# Side-chain replacements in a minibinder against a head-tail joining family protein

The target was a head-tail joining family protein.

Target sequence: MSFGKMTAFIDIVEKQLTTDDEGFSIEKDVVIASVRAYREGRHGSEKWANVAVFSTATELFRFRVIPNVTVTTDMKIICGDQEFEITSIENVKGRGMYLEALVQEVTSSG

Starting binder sequence: GSKEIKELLKLAKKFKELAKEVRENLGEFLDPEERRYFRILKKFFREVDRSFRKAVKNGDLNYEKYKKFFEFFIEEIEDFIEEVKEEIKERLNQ

All structures and binding outcomes described here were predicted by computer, not measured.

## Design 1: E75->W/F80->D

E75->W/F80->D underperformed in silico against the starting binder, which served as the reference. On binder helix 3, E75 had formed a salt bridge with target R64, while F80 had rested against target F9 and R36. The variant could not be placed reliably on the target. Giving up a charge pair and an aromatic contact together may have been responsible, but their effects could not be separated.

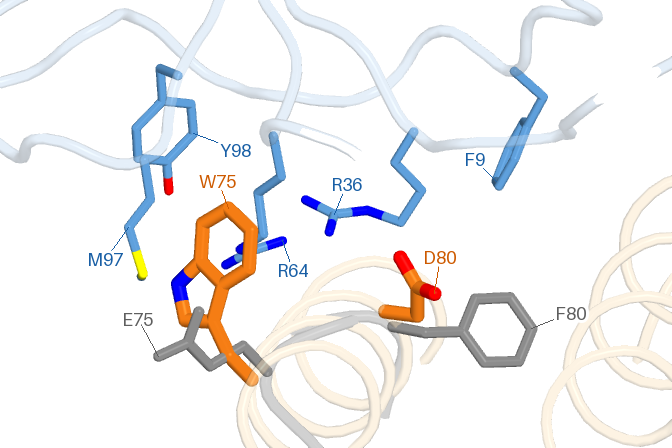
E75->W/F80->D overlaid on the reference pose near target F9, R36 and R64, with old side chains gray, new ones orange and target residues blue. Only one of the repeated predictions is pictured each time, with dashes for its possible hydrogen bonds; some don't hold up in repeat predictions, and the text doesn't count them.

## Design 2: F69->V/E76->P

Predicted affinity decreased with F69->V/E76->P. In the reference, F69 touched target loop residues P67 and N68, and E76 both paired with target R64 and hydrogen-bonded to the backbone of target R36. No dependable complex emerged. Proline can make neither polar interaction and tends to disrupt helices, although the smaller side chain at 69 may also have contributed.

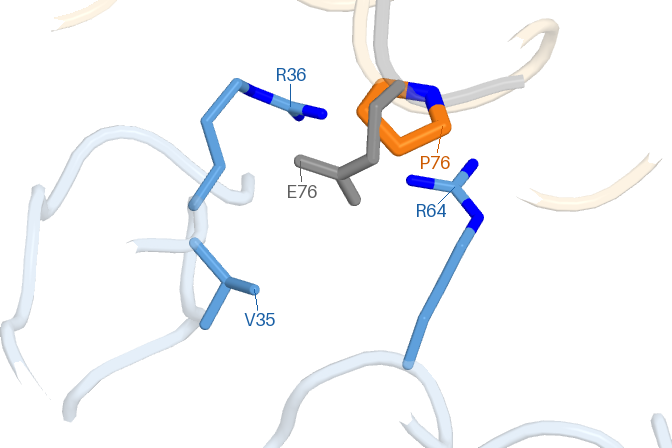
E76->P superimposed on the reference pose, with target V35, R36 and R64.

## Design 3: Y37->A/E76->W

Y37->A/E76->W was inferior by the score. Y37, on binder helix 2, had lain across target strand residues F9, S34, V35 and R36, a surface too broad for alanine to cover. Tryptophan at 76 also removed the charge that had complemented target R64. Either loss was a plausible cause, but the variant's binding geometry was uncertain.

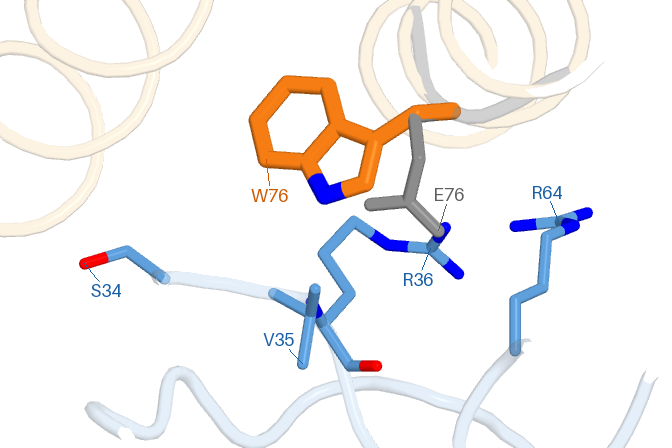
E76->W on the reference pose, beside target S34, V35, R36 and R64.

## Design 4: I40->R

With I40->R, predicted affinity increased greatly, and this design became the reference. Isoleucine on helix 2 had simply leaned against target S34. Arginine kept that contact and added a salt bridge to target D11. Elsewhere, binder F44 gained contact with target I66, and binder K65 with target N68. Arginine probably suited the site because its long stem could still pack while its charged tip reached the acid.

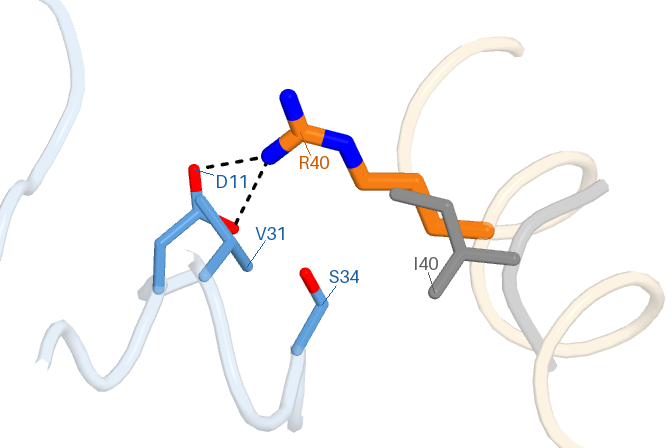
I40->R with target D11, V31 and S34.

## Design 5: F72->Q/E75->Y

F72->Q/E75->Y underperformed the new reference in silico by a wide margin. The F72 ring on helix 3 had nestled among target V35, R64, I66 and P67, a largely nonpolar setting likely to suit glutamine poorly. Tyrosine at 75 meanwhile put a bulky ring where an acid had paired with target R64. With no trustworthy pose for the variant, these explanations rested on the old contacts alone.

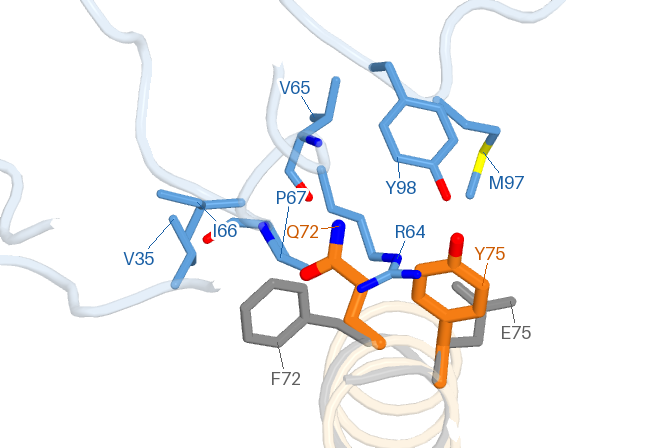
F72->Q/E75->Y laid over the reference pose, near target V35, R64, I66, P67 and M97.

## Design 6: L41->S/E75->A

L41->S/E75->A was superior by the score, and both replacements joined R40 in the reference. L41 on helix 2 had made no consistent target contact, and serine only grazed target S34. Alanine at 75 still touched target R64 but gave up the salt bridge. These contacts did not explain the gain, though they suggested that this salt bridge was dispensable, perhaps because binder E76 and D79 also paired with R64.

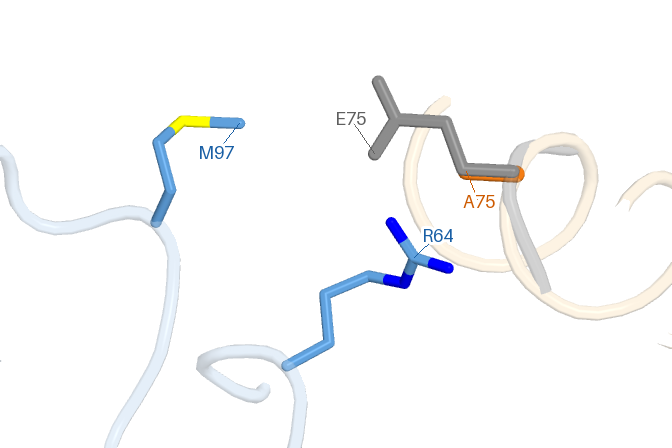
E75->A beside target R64 and M97.

## Design 7: E34->D

Predicted affinity decreased sharply after E34->D. Glutamate on helix 2 had packed against target F9, whereas aspartate left that ring and formed a salt bridge with target K5. Both residues carry the same charge, so the extra methylene of glutamate probably mattered for reaching F9. The new ion pair evidently did not compensate.

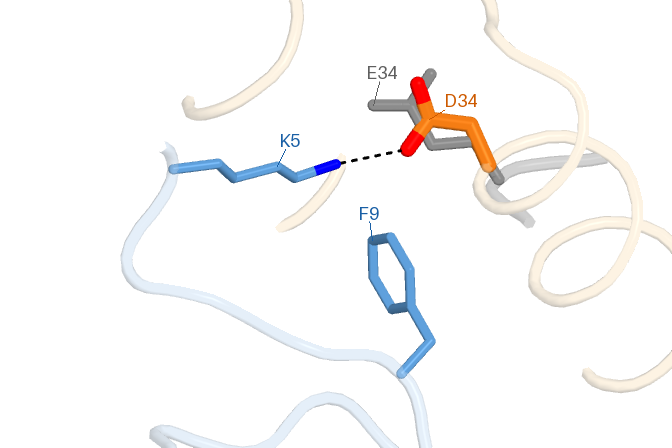
E34->D with target K5 and F9.

## Design 8: Y37->W

The Y37->W design underperformed in silico. Tryptophan retained tyrosine's contacts with target F9, V35 and R36 but not S34. Binder E76 also shifted, making new polar contacts with target R36 and leaving target V35. The larger ring may have fitted the strand surface less well and disturbed the neighboring packing.

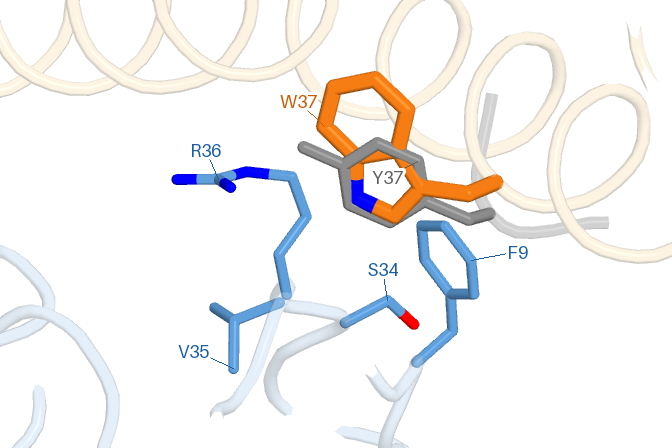
Y37->W against target F9, S34, V35 and R36.

## Design 9: F72->L/A75->E

By the score, F72->L/A75->E was far inferior. Its placement on the target was unreliable, so new contacts could not be assigned. Leucine kept position 72 hydrophobic but lacked the broad ring that had spanned target V35, R64, I66 and P67. Glutamate at 75 had sat beside target R64 in earlier references, which made the lost ring the stronger suspect, although this pair did not isolate it.

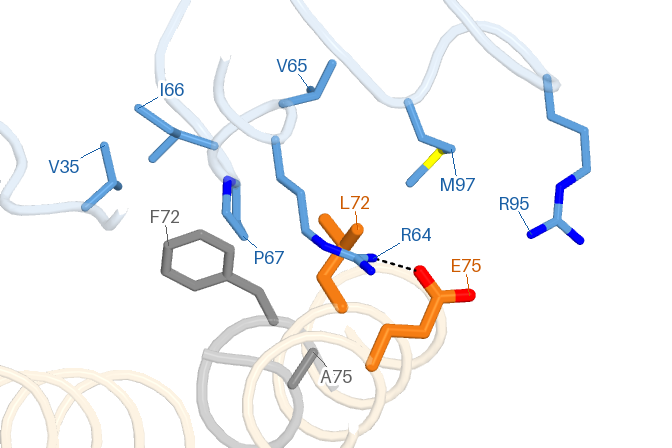
F72->L/A75->E among target V35, R64, I66, P67 and R95.

## Design 10: K68->N/F80->E

K68->N/F80->E left predicted affinity essentially unchanged and was not carried forward. Asparagine at binder position 68, on helix 3, touched target P67 as lysine had. Glutamate at 80 preserved contact with target F9 and R36 and added a salt bridge to the latter. Binder E76 gained packing against target R36, while binder Y37 lost target S34. An aromatic ring at 80 therefore appeared optional, at least in this pairing.

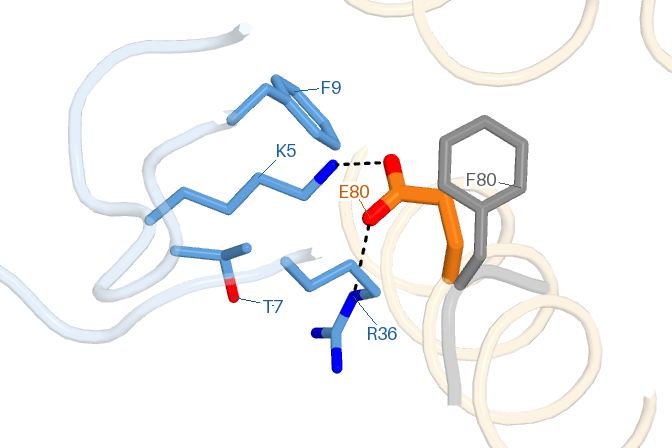
F80->E with target K5, T7, F9 and R36.

## Design 11: Y37->F/F72->Y

Y37->F/F72->Y, which removed one hydroxyl and added another, decreased predicted affinity. Binder F37 no longer reached target S34, and binder Y72 lost target V35. Binder K68 also parted from target P67, and E76 lost its contact with target V35 and its hydrogen bond to the target R36 backbone. A new hydrogen bond from R40 to target S34 and a salt bridge from E76 to target R36 apparently fell short of offsetting this. Neither ring change could be blamed alone.

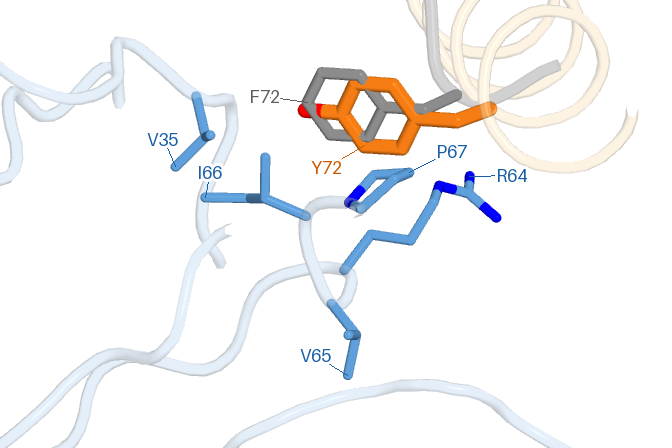
F72->Y near target V35, R64, I66 and P67.

## Design 12: D79->S

D79->S performed about as well as the reference in silico and was not retained. Aspartate on helix 3 had formed salt bridges with target R36 and R64, whereas serine only hydrogen-bonded to target R36. Binder E83 went from a salt bridge to packing against that arginine, and the binder's own R36 lost its pairing with target D11. These ion pairs seemed to add little net benefit, as is common when water competes for charged groups.

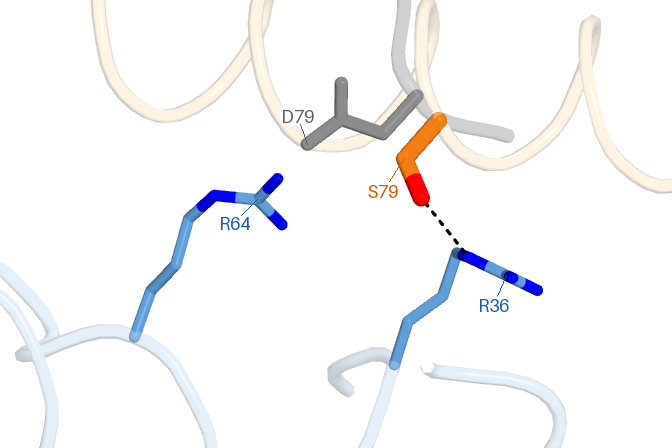
D79->S with target R36 and R64.

## Design 13: Y37->L

A large decrease in predicted affinity followed Y37->L. Leucine held on to target F9 but lost S34, V35 and R36. The losses spread, as binder R36 separated from target D11, E76 from target V35, and F80 from target F9. Hydrophobicity alone thus seemed insufficient at 37, where the long, flat tyrosine probably helped seat both helices.

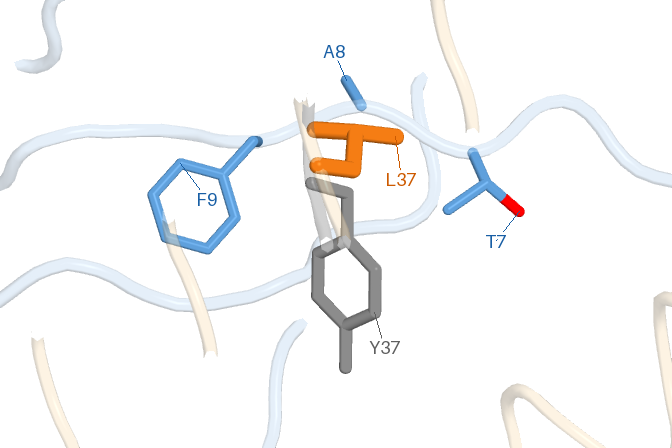
Y37->L near target T7, A8 and F9, with the reference binder overlaid on the variant's pose.

## Design 14: K68->A

K68->A was comparable to the reference by the score, so lysine stayed. Alanine maintained the contact with target P67. Together with the asparagine in design 10, this suggested that the contact needed only the base of the side chain, with little role for length or charge.

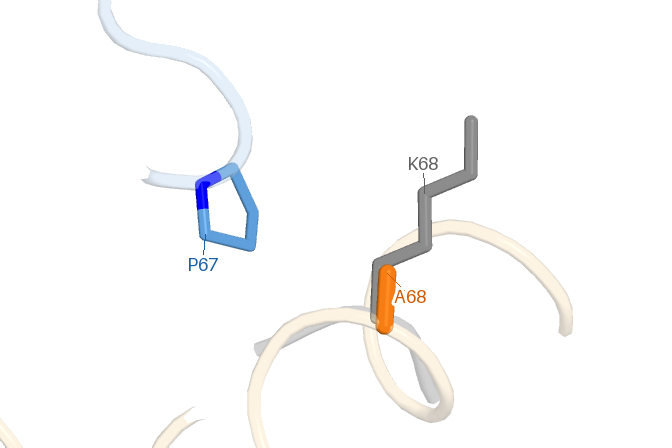
K68->A beside target P67.

## Design 15: Y37->R/E76->K

In silico, Y37->R/E76->K underperformed severely, and no convincing binding mode was found. Y37 had covered the target strands, while E76 had engaged target V35, R64 and the R36 backbone. Besides removing those side chains, the pair introduced positive charges at sites that had faced target R36 and R64, so repulsion plausibly compounded the loss of fit.

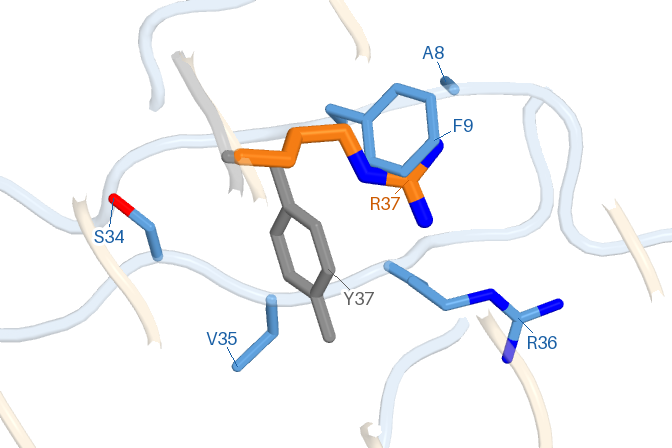
Y37->R placed on the reference pose, with target F9, S34, V35 and R36.

## Design 16: F69->Q/E83->D

F69->Q/E83->D outperformed the reference in silico, and both helix 3 replacements were kept. Phenylalanine had lain against target P67 and N68, whereas glutamine hydrogen-bonded to target N68. Aspartate at 83 preserved the salt bridge to target R36 with a shorter side chain. The gain could have come from a polar partner for the loop asparagine, a less flexible acid, or both.

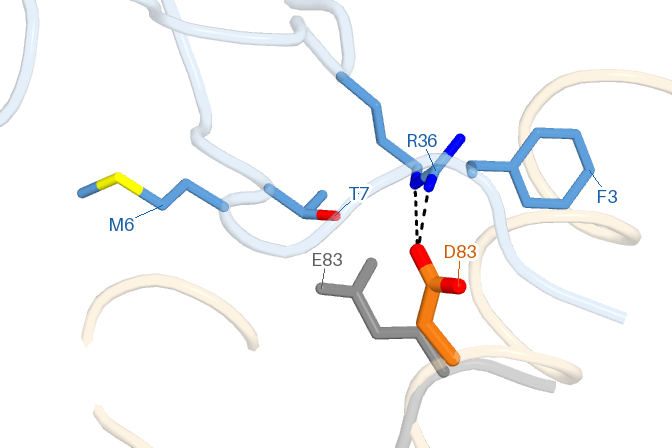
E83->D with target F3, M6, T7 and R36.

## The final binder: I40->R/L41->S/F69->Q/E75->A/E83->D

Design 16 was the best overall. It was far superior to the starting binder by the score, and its interface was predicted with confidence.

Final sequence: GSKEIKELLKLAKKFKELAKEVRENLGEFLDPEERRYFRRSKKFFREVDRSFRKAVKNGDLNYEKYKKQFEFFIAEIEDFIEDVKEEIKERLNQ

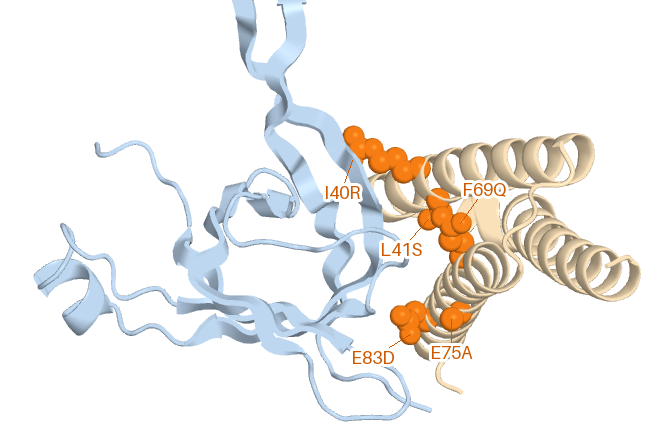
The whole final complex, with the target pale blue, the binder pale orange and side chains that differ from the start as orange spheres.

## What the predictions favored for this target

On binder helix 2, the predictions favored arginine at 40 to reach target D11, the only improvement traced to a single replacement. They also favored tyrosine at 37 across target F9 and S34 to R36, and glutamate at 34 against F9. Tryptophan or leucine at 37 and aspartate at 34 were each unfavorable alone. Binder F44, never replaced, ended up against target V31, I32 and A33.

On helix 3, the best designs kept F72 against target V35, R64, I66 and P67, and E76 between target R64 and the R36 backbone. Every design that altered either fared worse, though always with a second replacement present. Serine at 41 with alanine at 75, and glutamine at 69 with aspartate at 83, were favored as pairs. Binder positions 68, 79 and 80 were more forgiving, although aspartate at 80 belonged to an unfavorable pair.

Overall, the predictions favored closely fitted aromatic rings, a positive charge toward target D11 and acids toward the target arginines. They argued against trading that packing for extra salt bridges and, more tentatively, against large rings at binder position 75 or proline, tryptophan or lysine at 76.